Scientist: The target is FMN-dependent NADH:quinone oxidoreductase 2 from Mesoplasma florum: MKKVLVINSSVSQLNNSDSLAMSNMFIEEYKKMNPNDEIINLDLNETKMSQKTLTRNNIAEYFNQEDSFDFIEQLKSVDKIVLNFSMVNWGIPAILKNYIDHITIANLTFTYKGSTDGNAIGLLSNIQDVQILATKGGTGTPNSAFTEYVKNIWEFLGAKVKSEIIINEMMDIPPYAEQSPIENLEKVKEQILKAAKNF

The starting nanobody, numbered sequentially along its chain, is: QVQLQESGGGLVQPGGSLRLSCAASGFTFSDVAMSWVRQAPGEGREWVSSIGPDGSSKYYADSVKGRFTIARDNVKNTLYLLMDSLKSDDTAVYYCARLALERGFWTLSWGQGTQVTVSS

The predicted pose of the binder on its target:
């Protein structure tokens, strides 16, 4: 029995989130092939932790049990992660950045102790599969910097990123502007189902 | 360089009290927030309490609120944890922890710890 942590970090309304729809499609297919695995849902919109921004004035209260240590223990208890988000202002959603800030702590999720080459040693190597499911809006050449940032953090912490699926949403161009999230997924449906089979 | 030495642990009956101390050296103690964390056998580390650099802000885990008091003496470079109304669930190694920004990362560093055992 494997434990899969599903992290929803989309800031779109639930009925209008393409990245959440991708995550739901991925997990539905995964469960068909892995009916005994545990699915643990974490919606960052519903946590107090993700709404707390680190400043010089709140350091003593920022890294505490419920906002940091509990989430780190959750990360140490799971085998796989499915993470969804949309690009916001050329970057990741602020709630996802706050999550990263609360769990990225030297000597808890990575360390330089024992390093012989100056590189950090990740402490989350229990996480063997991370699936990134991301969306971006607008036209033009896809910008992958925002998903590469997330991939680099997970790999820095010792996890393995399995694959990334990124939809370029053309929000102001029909049919996407007028369709539901599930309808927008048709162009990547086979890719999502294949990734779930290989997860 | 950075050294944290905990002391004051021991064996105590339920309902008893202990005062933990932590001698700090190798850094400017009054510039950094300090914490107590603990670890019971077979468990992950648990945050207990934190105190701001000047001692004016103090924070506690729900499991210890009202029973434990964190304090610091910035003249003696010493962190304290006064533990009252101790319970068997408080049995753990207690670590004095420094929280600082090092090489672009928030780093939690702790000493060797002091054992607290609450048993009848």
């Amino acid at each position: 029995m494997k434990k899969v942590l599903v992290i929803n970090s989309s800031v779109s309304q639930l009925n209008n989130s393409d990245s959440l729809a991708m995550s739901n499609m991925f997990i539905e297919e995964y469960k068909k092939m892995n009916p005994n695995d545990e699915i643990i849902n974490l919606d960052l919109n519903e946590t107090k932790m993700s709404q707390k921004t680190l400043t010089r004035n709140n350091i003593a209260e920022y890294f505490n049990q419920e906002d940091s240590f509990d989430f780190i223990e959750q990360l140490k208890s799971v085998d796989k992660i499915v993470l969804n988000f949309s690009m916001v202002n050329w970057g990741i959603p602020a709630i996802l950045k706050n999550y990263i800030d609360h769990i990225t702590i030297a000597n808890l999720t990575f360390t330089y102790k024992g390093s012989t080459d100056g590189n950090a040693i990740g402490l989350l190597s229990n996480i063997q599969d991370v699936q990134i499911l991301a969306t971006k809006g607008g036209t033009g050449t896809p910008n992958s910097a925002f998903t590469e940032y997330v991939k680099n953090i997970w790999e820095f912490l010792g996890a393995k990123v399995k694959s990334e699926i990124i939809i370029n949403e053309m929000m102001d161009i029909p049919p996407y502007a007028e369709q539901s999230p599930i309808e927008n997924l048709e162009k990547v449906k086979e890719q999502i189902l294949k990734a779930a089979k290989n997860f | 360089q950075v050294q944290l030495q905990e002391s004051g642990g021991g064996l105590v009956q339920p309902g008893g009290s202990l005062r933990l101390s932590c001698a700090a050296s190798g850094f400017t103690f009054s510039d950094v927030a300090m914490s107590w964390v603990r670890q019971a056998p077979g468990e992950g580390r648990e945050w207990v309490s934190s105190i701001g650099p000047d001692g004016s802000s103090k924070y506690y885990a729900d499991s210890v609120k009202g029973r434990f008091t964190i304090a610091r003496d910035n003249v003696k470079n010493t962190l304290y944890l006064l533990m009252d109304s101790l319970k068997s669930d408080d049995t753990a190694v207690y670590y004095c922890a420094r929280l600082a920004l090092e090489r672009g990362f928030w780093t939690l560093s702790w000493g060797q710890g002091t054992q607290v055992t609450v048993s009848s």

Colleague: All structures and binding changes here come from computational predictions, not measurements.

Scientist: What happens with Arg103 to Gly, in the binder's CDR3?

Colleague: Predicted affinity falls, so the starting design remains the parent. Arg103 rests against the target's Tyr112, whereas glycine, with no side chain, makes no lasting contact. Losing that packing may be the cost, or glycine may make the loop too flexible.

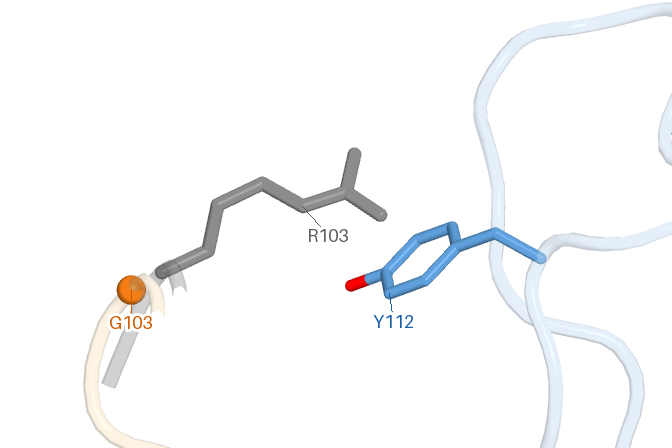
Arg103 to Gly near target Tyr112, with the old side chain in gray, the new residue in orange and the target in blue. In every panel, a dashed line is a polar contact in that particular model; only those that persist from model to model count as bonds in the text.

Scientist: And Gly52 to Leu, in CDR2?

Colleague: Predicted affinity falls sharply, and the edit is dropped. Gly52 only grazes the target's Ala60, and with leucine the binder cannot be placed reliably. The branched side chain may fit poorly there, but there are no trustworthy new contacts to confirm that.

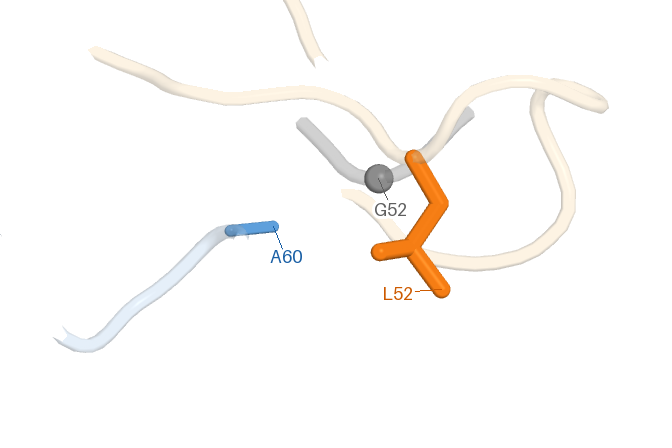
Gly52 to Leu, beside target Ala60.

Scientist: How does Trp106 to Leu fare in CDR3?

Colleague: It brings a slight rise in predicted affinity and becomes the parent. Tryptophan lies against the target's Leu54, Ile59 and Phe63, while leucine meets target Ile105 instead. The backbone hydrogen bond to target Ala106 survives, though binder Tyr59 loses its hydrogen bond to target Glu61. A smaller aliphatic side chain may suit this hydrophobic patch better than a broad ring system.

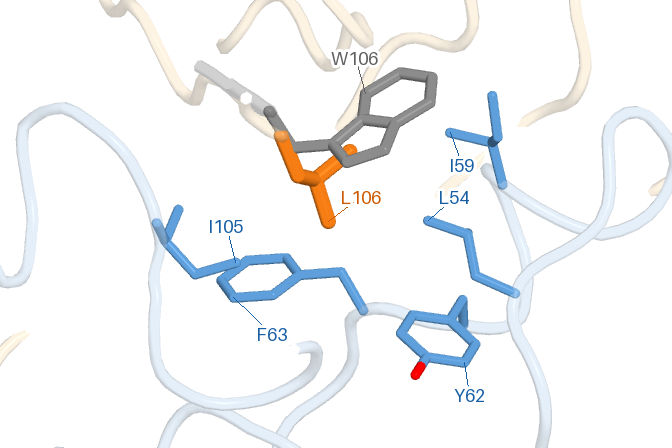
Trp106 to Leu, among target Leu54, Ile59, Phe63 and Ile105.

Scientist: What about reverting Leu106 to Trp together with Leu108 to Ile, also in CDR3?

Colleague: Predicted affinity falls a long way, so the parent keeps both leucines. Trp106 regains its former partners, and Ile108 trades the target's Phe63 for Ile105. Binder Tyr59 and Arg103 recover their starting interactions, while Arg45 leaves target Phe69. The fall exceeds the small difference seen at position 106 alone, which suggests that Ile108 or the pairing contributes.

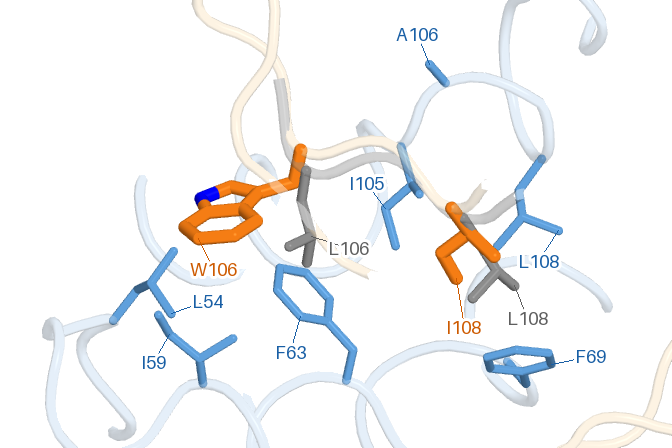
Leu106 to Trp and Leu108 to Ile, with target Ile59, Phe63, Phe69 and Ile105.

Scientist: Does Leu101 to Phe, in the same loop, change anything?

Colleague: Predicted affinity holds about level, and the parent stays. Leu101 has no consistent partner, while phenylalanine reaches the target's Leu54. Binder Arg45 also comes off target Phe69. A new hydrophobic contact, then, need not bring a net gain.

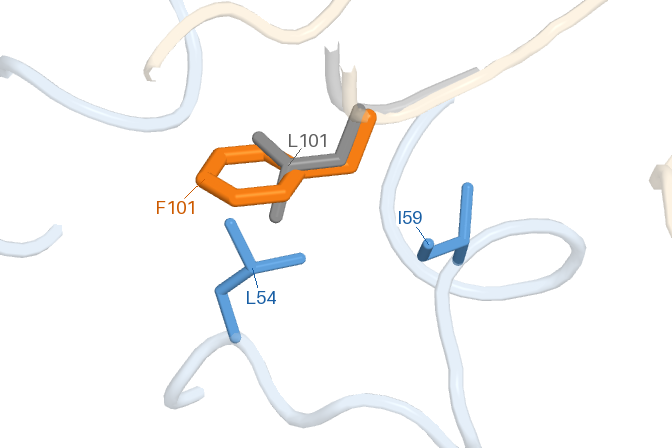
Leu101 to Phe, near target Leu54 and Ile59.

Scientist: What does Ser56 to Lys do in CDR2?

Colleague: It leaves predicted affinity essentially unchanged and is not adopted here. Neither side chain engages the target steadily, so the added positive charge has no evident partner. Binder Val37 loses contact with target Phe69 at no apparent cost.

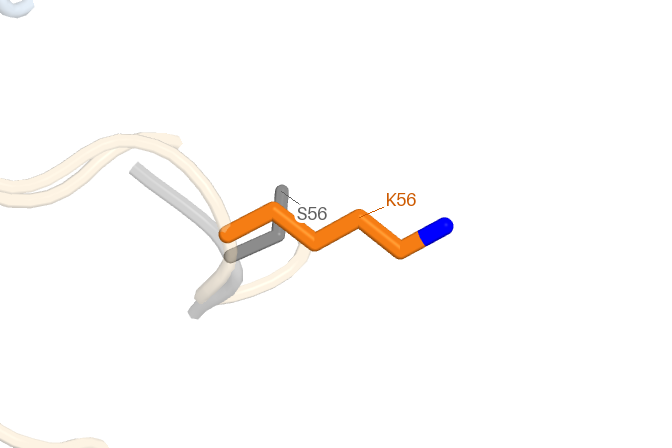
Ser56 to Lys, with no target residue close enough to draw.

Scientist: And the binder's Leu108 to Tyr?

Colleague: Predicted affinity falls, so leucine stays. It nestles against the target's Phe63, Phe69 and Leu108, and its backbone hydrogen-bonds to target Ala106 and Asn107. Tyrosine keeps all of these except Phe63. Elsewhere, binder Leu106 gains target Ile59 and Arg45 loses target Phe69. A large ring with a polar tip probably fits this nonpolar cluster less well.

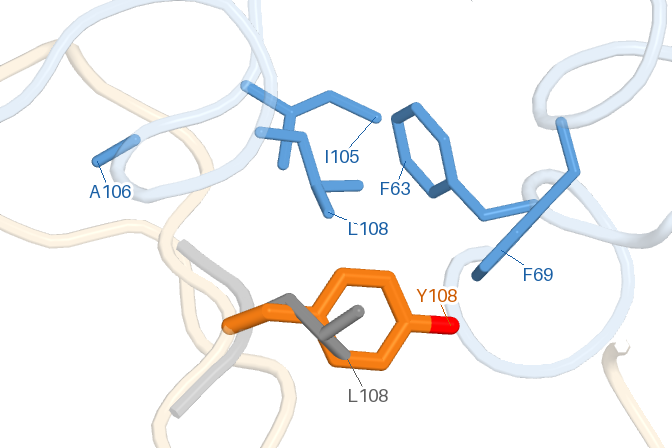
Leu108 to Tyr, among target Phe63, Phe69, Ala106 and Leu108.

Scientist: How about Tyr59 to His, in CDR2?

Colleague: That design shows a fall in predicted affinity and is set aside. Both rings lie against Ala60 and Glu61 on a target helix, and binder Arg45 slips off target Phe69. The smaller ring may cover the helix less well, but the contacts offer no clear explanation.

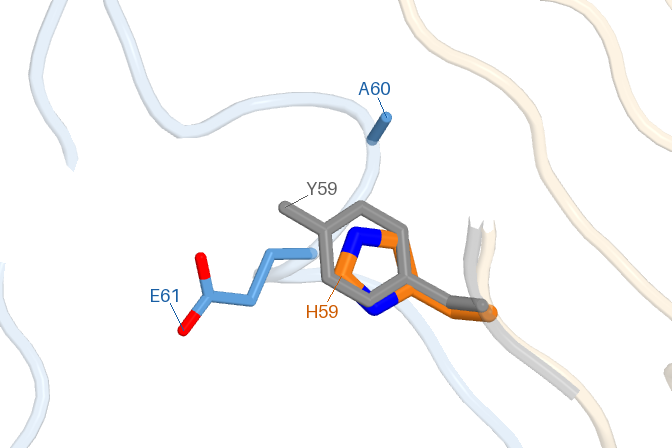
Tyr59 to His, beside target Ala60 and Glu61.

Scientist: What does Leu108 to Ile do by itself?

Colleague: Predicted affinity hardly moves, and the parent is retained. Isoleucine exchanges the target's Phe69 for Ile105 while keeping its other partners and both backbone bonds. Binder Arg45 loses target Phe69, and Leu99 loses target Ile59. Since this similar side chain is tolerated alone, the earlier large fall seems to come from combining it with Trp106.

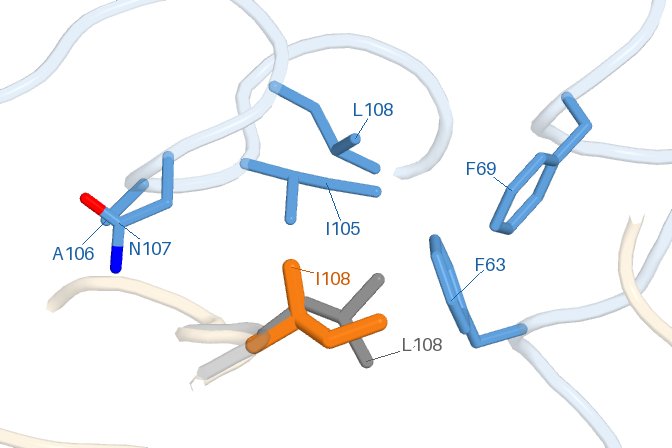
Leu108 to Ile, with target Phe63, Phe69, Ile105 and Leu108.

Scientist: Suppose Gly52 to Leu comes with Tyr59 to Lys?

Colleague: There is a steep fall in predicted affinity, and neither edit is kept. Leu52 merely brushes the target's Ala60 and Glu61. Lys59 forms a salt bridge with that glutamate but gives up tyrosine's packing on Ala60. Contacts also shift further away, with binder Leu99 losing target Ile59 and Trp110 losing target Asn107. Leu52 is damaging alone, so lysine's share is unclear, but the salt bridge does not rescue the design.

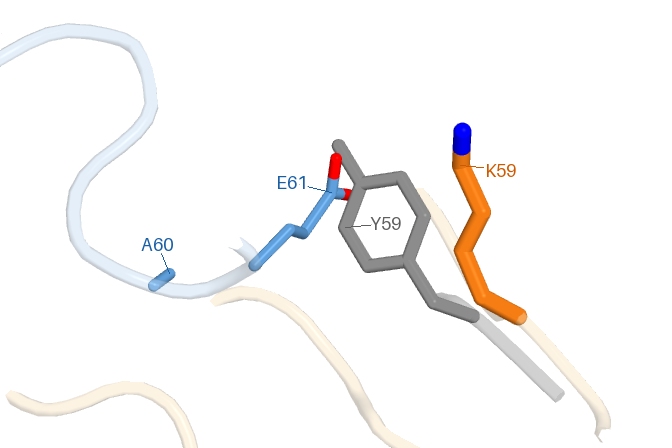
Tyr59 to Lys, beside target Ala60 and Glu61.

Scientist: Back in CDR3, what about Leu106 to Ile?

Colleague: Predicted affinity rises, making this the new parent. Isoleucine keeps the contact with target Ile105 and the backbone bond to Ala106, and it adds target Phe63. Branching nearer the backbone may help it fit the patch or steady the loop. Binder Arg45 loses target Phe69 here too, so that contact appears dispensable.

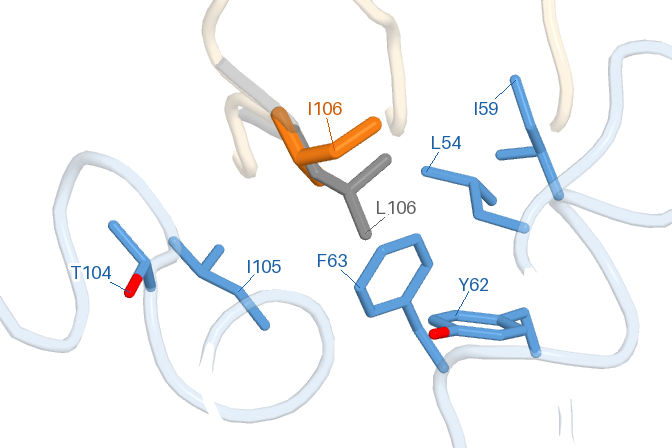
Leu106 to Ile, among target Leu54, Ile59, Phe63 and Ile105.

Scientist: And the same exchange earlier in CDR3, Leu99 to Ile?

Colleague: Predicted affinity is much the same, so Leu99 stays. Leucine touches the target's Ile59 and Phe63, and isoleucine reaches only Ile59. Binder Ile106 loses target Ile105, while Arg45 and Arg103 pick up target Phe69 and Tyr112, respectively. Keeping a hydrophobic group of similar size at position 99 may be enough.

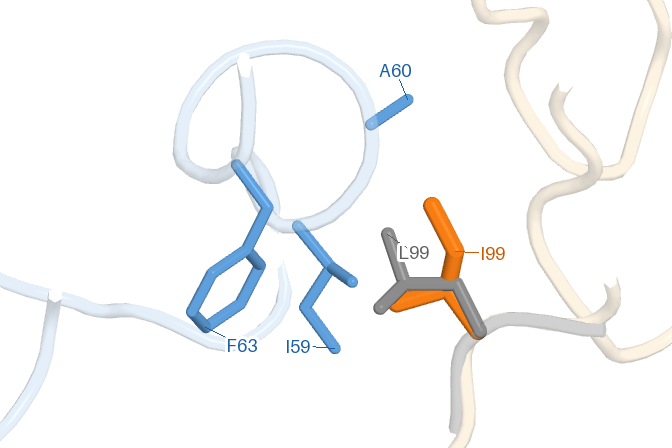
Leu99 to Ile, near target Ile59, Ala60 and Phe63.

Scientist: What comes of Ile51 to Val, in CDR2?

Colleague: No real change in predicted affinity, and none in the parent. Both residues only skim the target's Ala60, so trimming one carbon probably removes little from the interface.

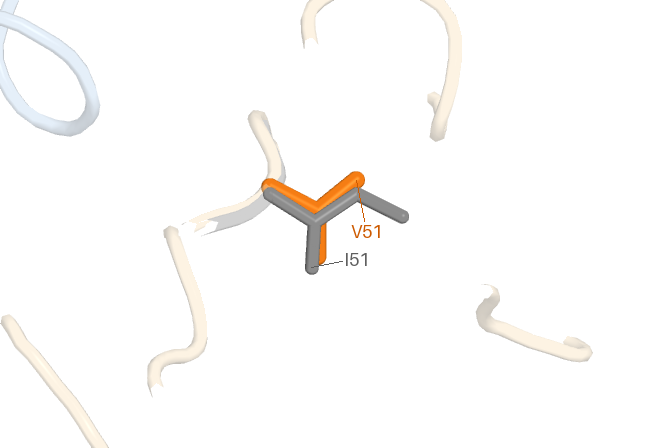
Ile51 to Val, with no target residue near enough to show.

Scientist: And its neighbour, Ser50 to Met?

Colleague: Predicted affinity falls heavily, and serine is retained. Ser50 sits directly against the target's Ala60, while methionine leaves no dependable binding arrangement. The likely reading is that a long side chain lacks room where the helix meets this position.

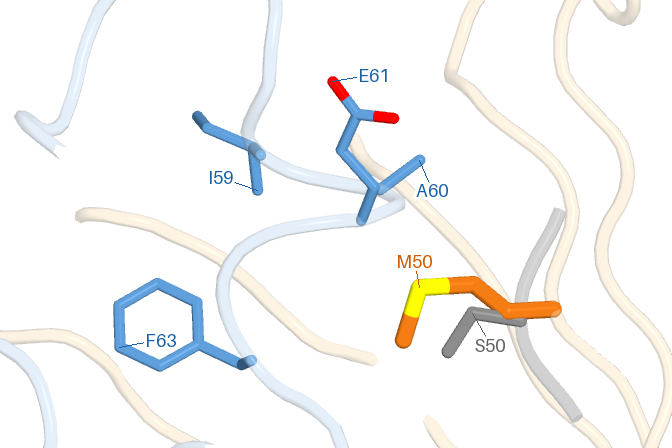
Ser50 to Met, with target Ile59, Ala60, Glu61 and Phe63.

Scientist: How do Ile51 to Trp and Gly52 to Ser fare together?

Colleague: With that pair, predicted affinity falls, and the parent stands. Both positions make only glancing contact with target Ala60, before and after. Binder Pro53 and Ile106 gain target Ile59, but binder Asp62 comes close to target Glu66. Repulsion between those negative charges could contribute, although neither edit can be singled out.

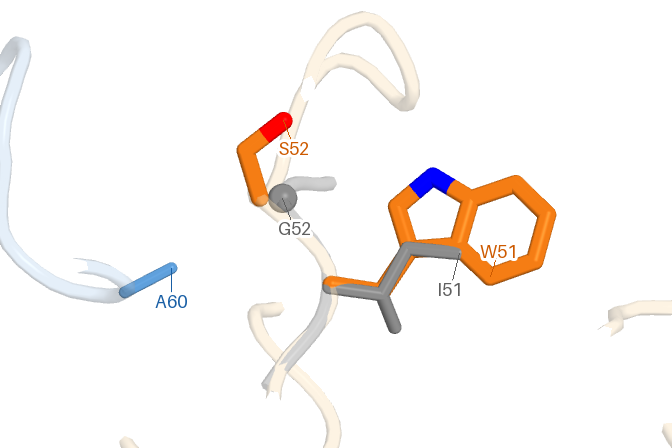
Ile51 to Trp and Gly52 to Ser, near target Ala60.

Scientist: What about Leu99 to Asn?

Colleague: It causes a large fall in predicted affinity and is discarded. Leucine's packing against the target's Ile59 and Phe63 dwindles to a faint touch on Ile59, and binder Ser50 loses target Ala60. A polar amide is presumably a poor match for that oily surface. Gains elsewhere, including the hydrogen bond from binder Tyr59 to target Glu61, do not compensate.

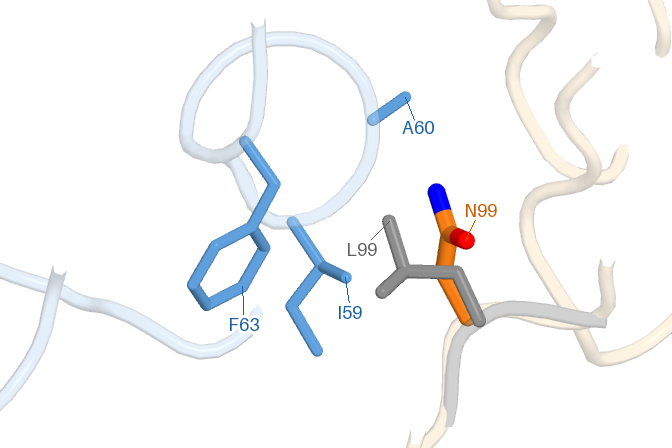
Leu99 to Asn, near target Ile59, Ala60 and Phe63.

Scientist: How does Ile106 to Met compare with the parent?

Colleague: The two are about equal in predicted affinity, so the edit is not carried forward. Methionine keeps the target's Phe63 and the backbone bond to Ala106, swapping target Ile105 for Ile59. This patch seems to accept more than one aliphatic shape.

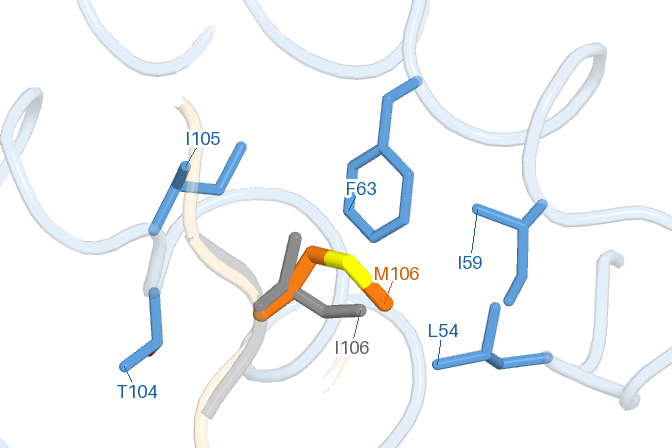
Ile106 to Met, among target Ile59, Phe63 and Ile105.

Scientist: And Ser56 to Lys combined with Ile106 to Pro?

Colleague: Predicted affinity rises slightly, and both edits enter the parent. Position 56 still has no stable contact. Proline loses the target's Ile105 but keeps Phe63 and the backbone bond to Ala106, which it can accept through its carbonyl despite lacking an amide hydrogen. Its ring may hold the loop in a suitable shape. Lys56 alone is neutral in an earlier parent, which points toward proline without proving it responsible.

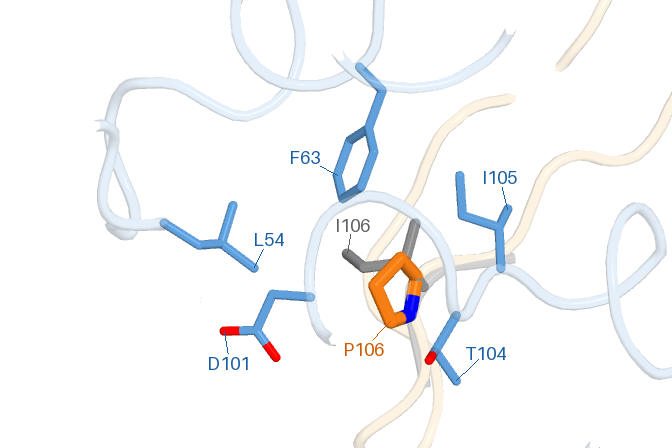
Ile106 to Pro, with target Leu54, Phe63, Thr104 and Ile105.

Scientist: What happens with Gly52 to Met plus Tyr59 to His?

Colleague: Predicted affinity stays roughly where it is, and the parent is unchanged. Where glycine only grazes target Ala60, methionine lies against Asn57, Ile59 and Ala60. His59 keeps tyrosine's partners. Binder Ala33 loses target Ala60, and binder Leu108 exchanges the target's Leu108 for Phe69. Since His59 alone is unfavorable in an earlier parent, flexible, unbranched methionine may be offsetting its cost.

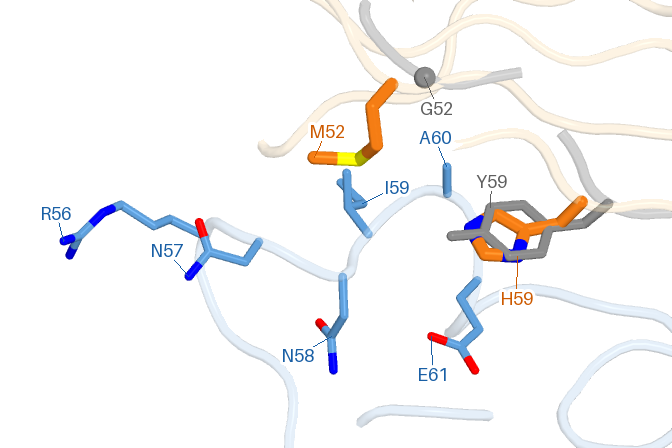
Gly52 to Met and Tyr59 to His, along target Asn57, Ile59, Ala60 and Glu61.

Scientist: Which design is best overall?

Colleague: The one that differs from the start by Ser56 to Lys and Trp106 to Pro. Its predicted affinity is far higher than the starting design's, and its interface is modelled with confidence. Its sequence is: QVQLQESGGGLVQPGGSLRLSCAASGFTFSDVAMSWVRQAPGEGREWVSSIGPDGKSKYYADSVKGRFTIARDNVKNTLYLLMDSLKSDDTAVYYCARLALERGFPTLSWGQGTQVTVSS

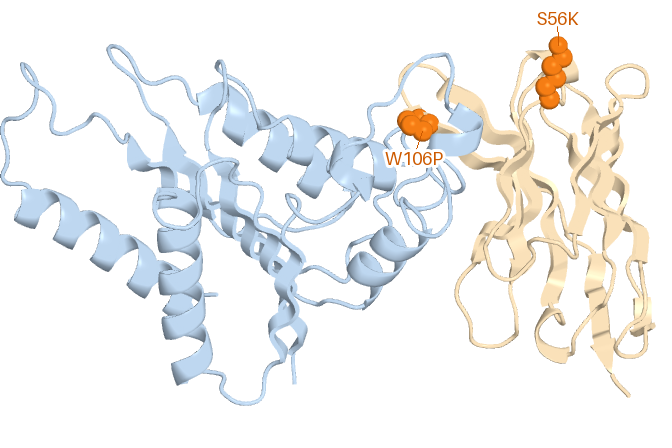
The final complex, with the target in pale blue, the binder in pale orange and the side chains of Lys56 and Pro106 as orange spheres.

Scientist: So what does this target want from a binder?

Colleague: The predictions favor hydrophobic packing anchored by backbone hydrogen bonds. Binder positions 106 and 108 bond to the target loop at Ala106 and Asn107, with Thr107 and Trp110 packing alongside. Binder Phe105 meets target Phe110 and Phe156. In the framework, Val37 and Trp47 cover target Phe69, and Trp47 also engages target Asn64 and Gln65.

Within CDR3, they favor a nonaromatic hydrophobic residue at 106 against target Phe63, with the proline design slightly ahead of isoleucine, and methionine comparable to isoleucine. Leucine or isoleucine suits 99 and 108. Around target Ala60, the favored design has small Ala33 and Ser50, with tyrosine at 59. Arginine is preferred to glycine at 103, while the edits at 56 and 101 matter little alone.

The predictions disfavor asparagine at 99, methionine at 50, tyrosine at 108, histidine alone at 59, and Trp106 paired with Ile108. They also disfavor leucine at 52, though methionine is tolerated there alongside His59, so shape and context may matter more than size at that position.